Biochemist: The target is a 16S rRNA-processing protein from Flavobacteriales, possibly just one domain. Its sequence: MKTELYLPLDLLPKLDGDKFYFHEVIGFTIKDENYGEVGVLRGINDSTAQALFEIDRDGVEILIPMNDEFIVKVDREHKTIIVNTPVGLIDLYLE

The starting design is an 86-residue minibinder: RNLEGYSREEILSAVLEVLKRHGFEVPEGSKFAKLGDNYAFISLKDNKISVLVSSKNGKSVRVRISKESLEEFLERLDKAIKEFLQ

Structure prediction before any mutation:
């Protein structure tokens, strides 16, 4: 008889600063320093050379490159990722 | 249908080629391009093409296809990028 062993995600080594596991941040709020609240992170698309945050804002998908220049802070206490994206990017998807 | 019988992939490739001619680097398979502090983003929705070119200093330009051919749009895009980078 074999026993399947499932480990809770909280047993993974903690990451600090702006490093994160993908599973850790799904459901976080994305806030832009200039735009304000963008939406809720639903997934990360890493199927291409440039990984993308997939954000839901009232049923509209917004894509933000996972770029060290855009990520300002990962605030785990408030379940928020703060970004500073190029002017016009958020609105490009809302048209 | 897509614009003038082009597929979405053909349209994306044509837009990216205009960006590359101006020196933008395009990560493989992406709709995102970079040239120094300038970024370019492409939105393709329901036969609509919008291209945003934006810099860290807050300067931006958005070029959206109108009642024009794809070739005419690409010429407008080329000119807009040239002016943006001056």
């Amino acid at each position: 008889m074999k026993t399947e062993l499932y480990l809770p995600l909280d047993l993974l080594p903690k990451l600090d600063g702006d490093k994160f596991y993908f599973h850790e941040v799904i459901g976080f709020t994305i806030k832009d320093e200039n735009y304000g609240e963008v939406g809720v992170l639903r997934g990360i698309n890493d199927s291409t050379a440039q990984a993308l945050f997939e954000i839901d804002r009232d049923g509209v998908e917004i894509l933000i490159p996972m770029n060290d220049e855009f990520i300002v802070k990962v605030d785990r206490e408030h379940k928020t990722i703060i970004v500073n994206t190029p002017v016009g990017l958020i609105d490009l998807y809302l048209e | 249908r897509n614009l003038e019988g082009y597929s979405r992939e053909e349209i994306l490739s044509a837009v990216l080629e205009v960006l590359k001619r101006h020196g933008f680097e395009v990560p493989e398979g992406s709709k995102f391009a970079k040239l120094g502090d300038n970024y370019a983003f492409i939105s393709l929705k329901d036969n609509k093409i919008s291209v945003l070119v934006s810099s860290k200093n807050g300067k931006s330009v958005r070029v959206r296809i109108s009642k024009e051919s794809l070739e005419e749009f690409l010429e407008r895009l080329d000119k807009a990028i040239k002016e943006f980078l001056q």

Where does it sit?

Structural biologist: Its strands cover a hydrophobic patch including the target's P65, F70, P86, L89 and L92, bordered by the target's acidic E69 and E95 and a loop around Q50. All structures and outcomes here are computed, with no experimental confirmation.

Biochemist: How does the binder mutation K45N rank against the start?

Structural biologist: Far below it in predicted binding. K45, on strand 2, only grazes the target's Y93, yet with asparagine no reliable pose emerges. So faint a contact doesn't explain the drop.

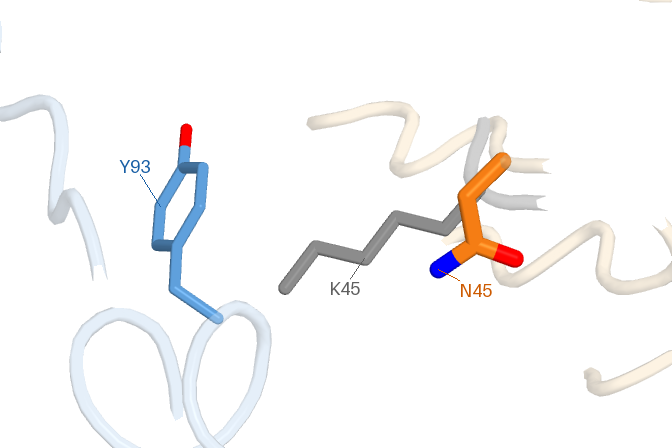
K45N beside the target's Y93, with the old side chain gray, the new one orange and target residues blue. These views use one predicted model apiece and draw its polar contacts as dashes; a bond that most other predictions lack is treated as absent in the text.

Biochemist: Does K45A improve, impair or maintain binding?

Structural biologist: It likely impairs it. Alanine makes no lasting contact, and the binder's S50 loses its hydrogen bond to the target's E95. Lysine's reach or charge may help secure this edge.

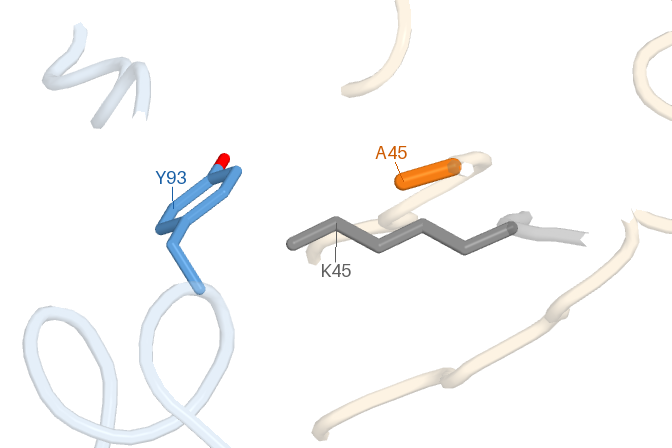
K45A near the target's Y93.

Biochemist: Do P27L and K34R make the binder stick better?

Structural biologist: Yes, in the prediction, and this becomes the running best. Loop residue 27 still rests against the target's Q50, and arginine on strand 1 keeps the salt bridge to its E69. The binder's R62 moves its packing from the target's E95 to L92. Neither mutation can be credited separately.

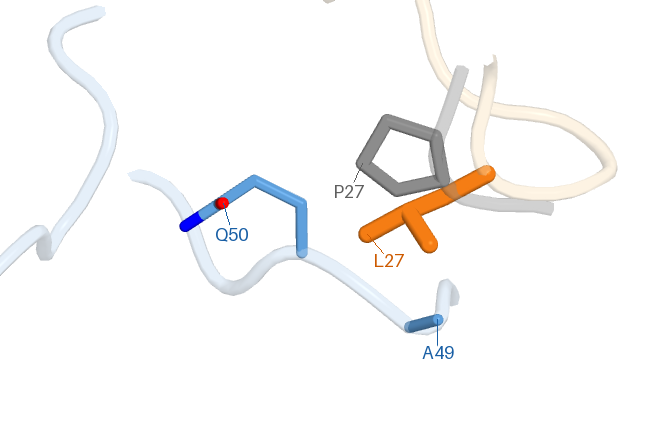
P27L with the target's A49 and Q50.

Biochemist: Where does S43V, L52F and K56E rank?

Structural biologist: Far below the running best, with no dependable predicted pose. The binder's S43 and L52, on neighboring strands, lie against the target's L92, where larger side chains may crowd. K56E also puts an acid where lysine paired with the target's E69.

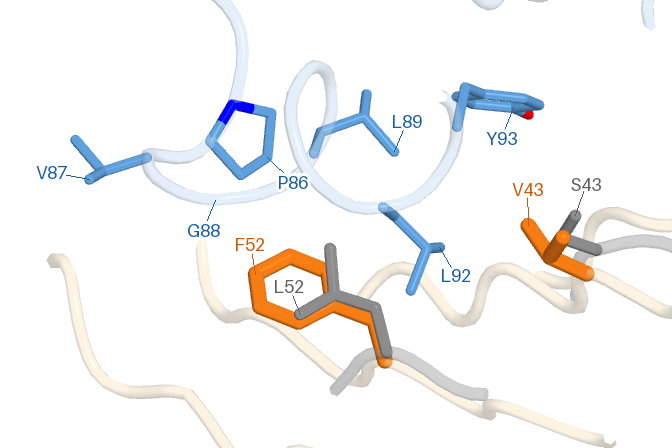
L52F and S43V with the target's G88, L89, L92 and Y93.

Biochemist: What is your estimate for Y39R, S43A and G58L?

Structural biologist: Likely a severe impairment. On strand 2, Y39 hydrogen-bonds to the target's E69 and packs against its F70 and P86. Arginine forms a salt bridge with E69 but gives up that packing, which may matter more. A43 touches the target's L92 and Y93, L58 finds no steady partner, and the binder's K45 and S54 lose hydrogen bonds to the target's backbone.

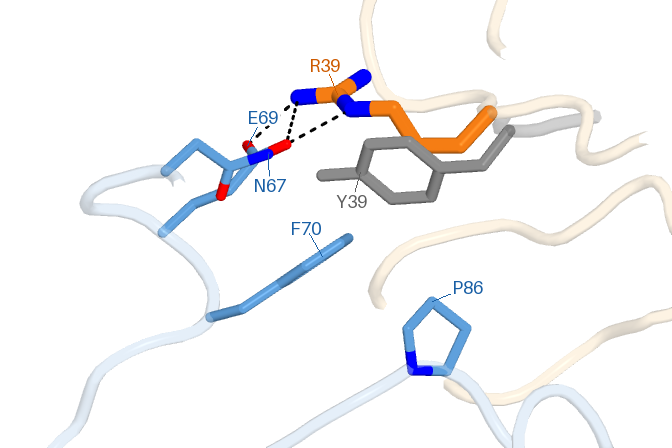
Y39R with the target's E69, F70 and P86.

Biochemist: Would F32H with L52Y tighten binding?

Structural biologist: No, predicted binding is much worse, and the pose is uncertain. The binder's F32, on strand 1, covers the target's Q50 and P65, while its L52 fits against the target's G88, L89 and L92. Both replacements bring polar groups to largely greasy surfaces, a plausible cost.

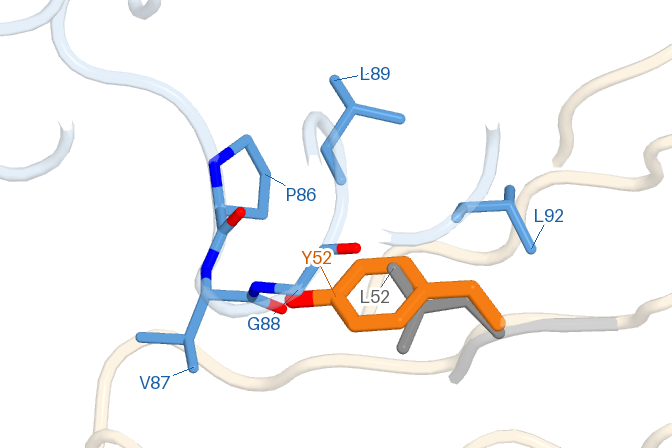
L52Y, laid onto the earlier design's pose, with the target's G88, L89 and L92.

Biochemist: How does L27M, K45G and L52F compare?

Structural biologist: It is modelled far below the running best, in a different pose. M27 loses the target's Q50, and G45 loses lysine's hydrogen bond to the target's Y93 backbone. The binder's F52 now meets the target's own L52 and P65. A ring may not fit the leucine's old place, though no candidate isolates that.

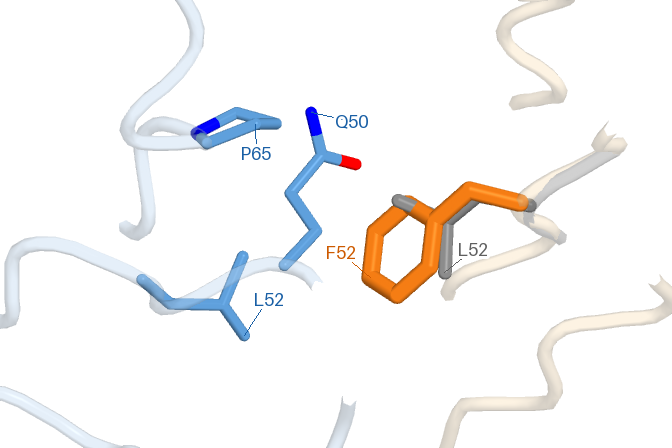
L52F with the target's Q50, L52 and P65, the old binder laid onto the new pose.

Biochemist: What should we expect from Y39M and G58Y?

Structural biologist: Likely a large loss, with no convincing pose. Methionine lacks the ring and hydroxyl that Y39 offers the target's F70 and E69. Tyrosine also adds bulk on strand 4, where G58 just brushes the target's V87.

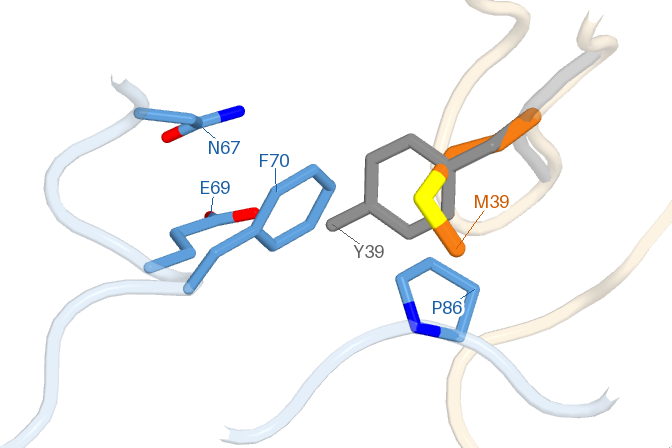
Y39M, laid onto the earlier design's pose, with the target's E69, F70 and P86.

Biochemist: Does L27Y help it stick?

Structural biologist: Yes, predicted binding improves, making this the running best. Leucine lay against the target's Q50, whereas tyrosine lies along its T48 and A49, and the binder's K31 gains the target's L63. That apparently outweighs losing Y39's packing on the target's P86 and S54's hydrogen bond to the target's V87 backbone.

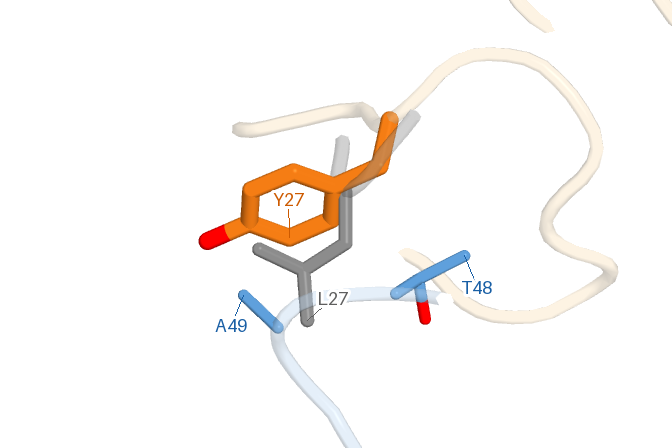
L27Y with the target's T48 and A49, the old binder laid onto the new pose.

Biochemist: Where would you place S30H, K48R and S54L?

Structural biologist: Far below the running best, as the prediction finds no secure pose. The original residues only skim the target's T48, E95 and P86, respectively. Every replacement is larger, so crowding is possible, but the contacts identify no culprit.

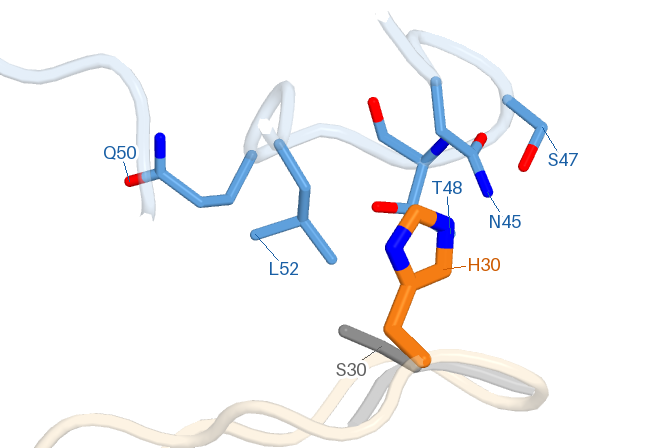
S30H, laid onto the earlier design's pose, with the target's S47, T48 and Q50.

Biochemist: And your estimate for S43A alone?

Structural biologist: It likely impairs binding. Alanine packs against the target's L92 and Y93 just as serine does, and the binder's R64 gains packing on the target's E95. However, K45 loses its hydrogen bond to the target's Y93 backbone, so the cost may be indirect.

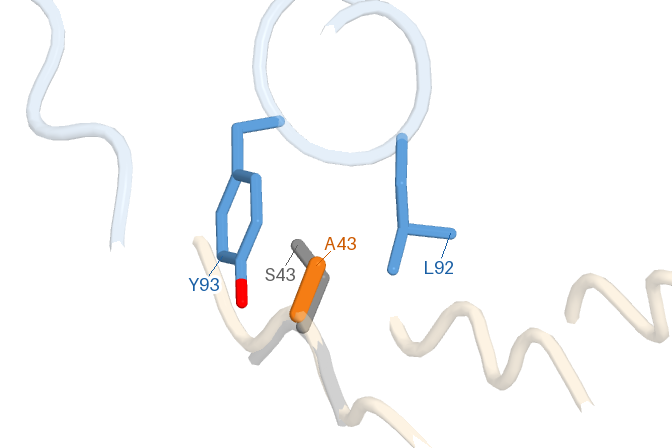
S43A with the target's L92 and Y93.

Biochemist: Do Y27E, S43A and K79R together bind better?

Structural biologist: Yes, they are predicted to, and all three carry forward. E27 keeps contact with the target's T48 and hydrogen-bonds to its A49 backbone. A43 keeps its neighbors, S50 gains the target's L92, and K45's hydrogen bond goes again. Position 79, on helix 2, has no steady contact either way. Since S43A alone ranked lower, E27's new bond is a plausible source of the gain, though unproven.

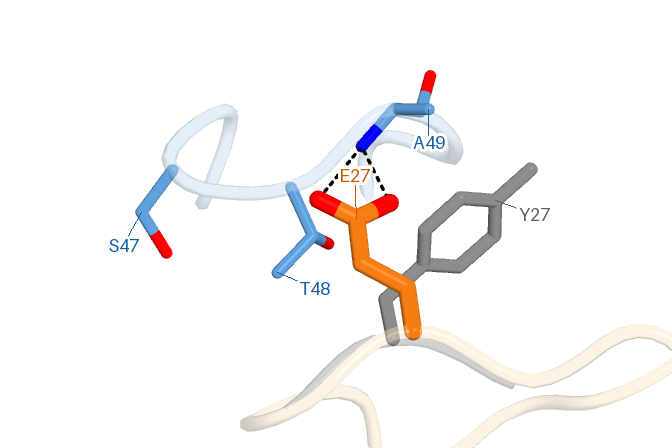
Y27E with the target's S47, T48 and A49.

Biochemist: How does E27L, Y39V and F41V rank?

Structural biologist: Far lower in the prediction, without a trustworthy pose. F41, on strand 2, spans the target's P65, F70, P86 and L89. Valines at 39 and 41 probably leave that patch poorly covered, and leucine cannot make E27's side-chain hydrogen bond.

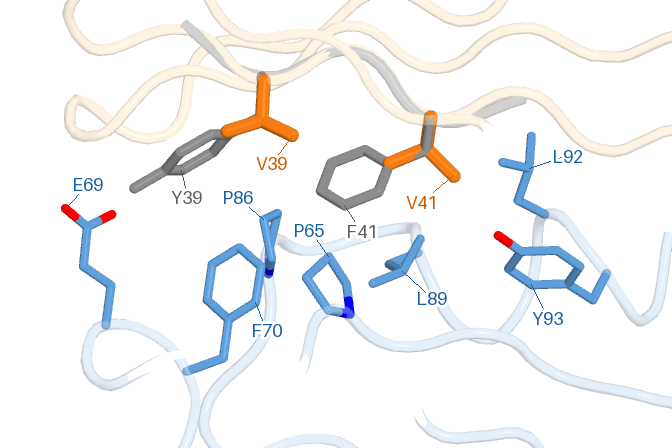
F41V and Y39V, laid onto the earlier design's pose, with the target's P65, E69, F70, P86 and L89.

Biochemist: What effect do you expect from S30A, A33V and L70F?

Structural biologist: Likely an improvement, so this is now the running best. Loop residue 30 eases off the target's T48, and positions 33 and 70, on strand 1 and helix 2, have no steady target contact before or after. Yet the binder's F32 gains the target's F70. Altered packing within the binder might be responsible, but the contacts don't settle it.

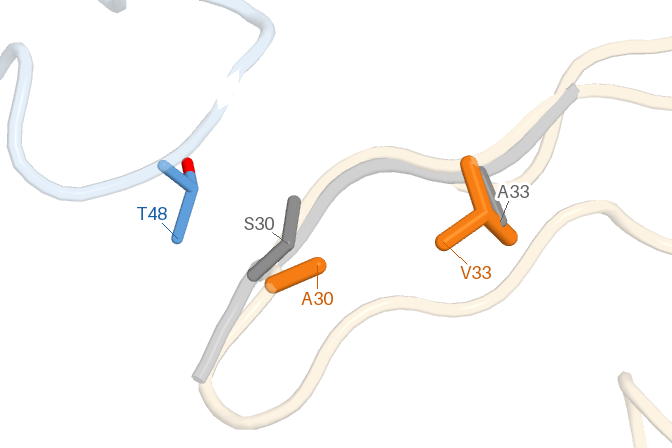
S30A and A33V with the target's T48.

Biochemist: Do K45E and R64V strengthen the hold?

Structural biologist: No, expected binding falls sharply, and the pose is unresolved. Valine removes the salt bridge from R64, on strand 4, to the target's E95. K45E reverses a charge near the target's V60 and Y93. Both make the binder less positive, which may suit this acidic target poorly.

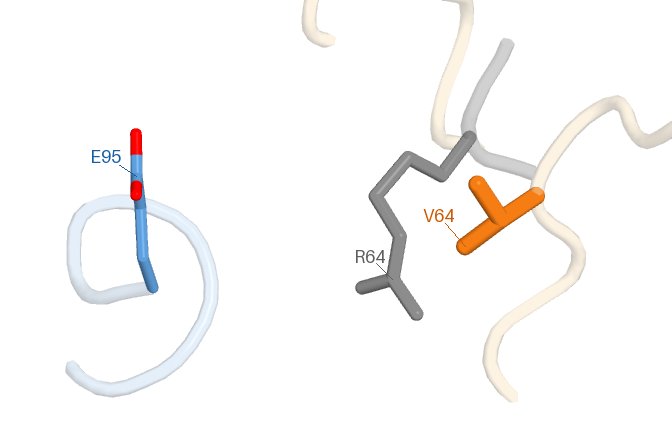
R64V with the target's E95.

Biochemist: Where does E27F, F32I and K45M stand?

Structural biologist: Below the running best in predicted binding. F27 touches the target's A49 without the hydrogen bond. I32 keeps the target's P65 but trades its Q50 and F70 for its L52 and L63. M45 packs on the target's Y93, and Y39 gains the target's P65 and N67. The new contacts apparently don't repay those lost.

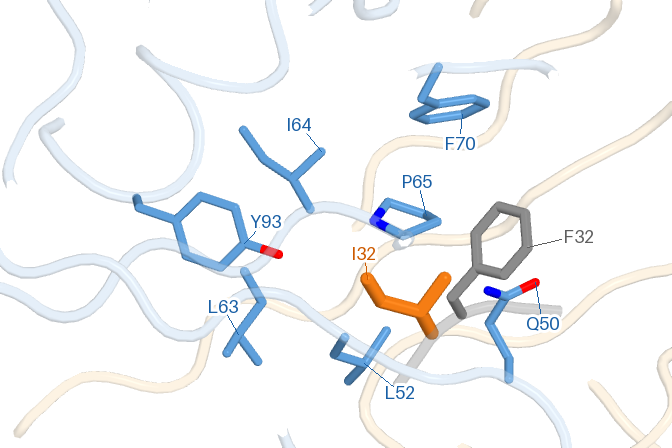
F32I with the target's Q50, L52, L63, P65 and F70.

Biochemist: What do you estimate for R34H with F41N?

Structural biologist: They likely impair binding, and the pose shifts. H34 meets the target's Q50 instead of pairing with its E69. N41 keeps the target's L89 and hydrogen-bonds to its Y93 and L63 backbone, but abandons P65, F70 and P86. The binder's E27 and K31 also lose their contacts. Polar bonds seem a poor exchange for the ring and salt bridge.

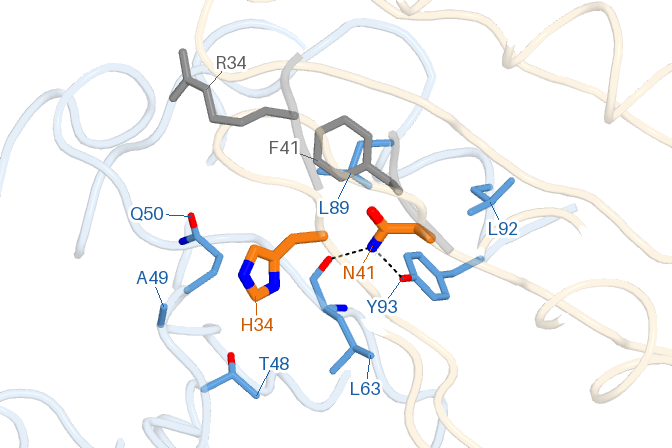
F41N and R34H with the target's Q50, L63, L89 and Y93.

Biochemist: Would E27D, R34P and N57D make it stick better?

Structural biologist: No, predicted binding is worse. The shorter D27 keeps the hydrogen bond to the target's A49 but loses its T48. Proline removes the salt bridge to the target's E69 and may distort strand 1. Loop residue 57 has no steady partner in either form.

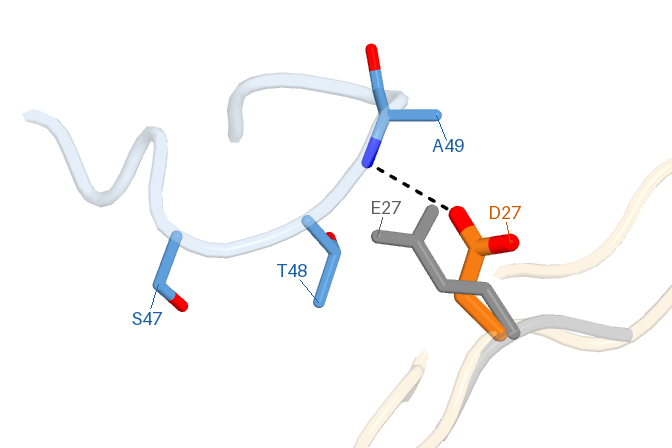
E27D with the target's S47, T48 and A49.

Biochemist: Which candidate is best overall?

Structural biologist: The one carrying P27E, S30A, A33V, K34R, S43A, L70F and K79R relative to the start. Its predicted binding is far better, and its interface is modelled with confidence: RNLEGYSREEILSAVLEVLKRHGFEVEEGAKFVRLGDNYAFIALKDNKISVLVSSKNGKSVRVRISKESFEEFLERLDRAIKEFLQ

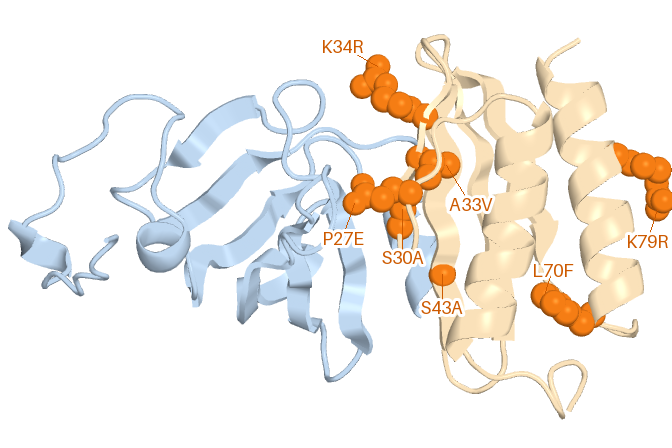
The final complex, target pale blue and binder pale orange, with side chains that differ from the start as orange spheres.

Biochemist: So what does this target want from a binder?

Structural biologist: The predictions favor a hydrophobic center with polar edges. Binder aromatics F32, Y39 and F41 cover the target's P65, F70, P86 and L89, with Y39 also hydrogen-bonding to its E69. The binder's L52 and a small residue at 43 suit the target's helix around L92. At the edges, the binder's R34 and K56 pair with the target's E69, and R64 with its E95. Glutamate at 27 suits the target's T48–A49 loop, where tyrosine also beats leucine.

The predictions also favor keeping K45 despite its light contact. They argue against rings at 52, losing the central aromatics, and removing the positive charges facing the target's glutamates, though those lessons come from combined mutations and are less certain for any single position.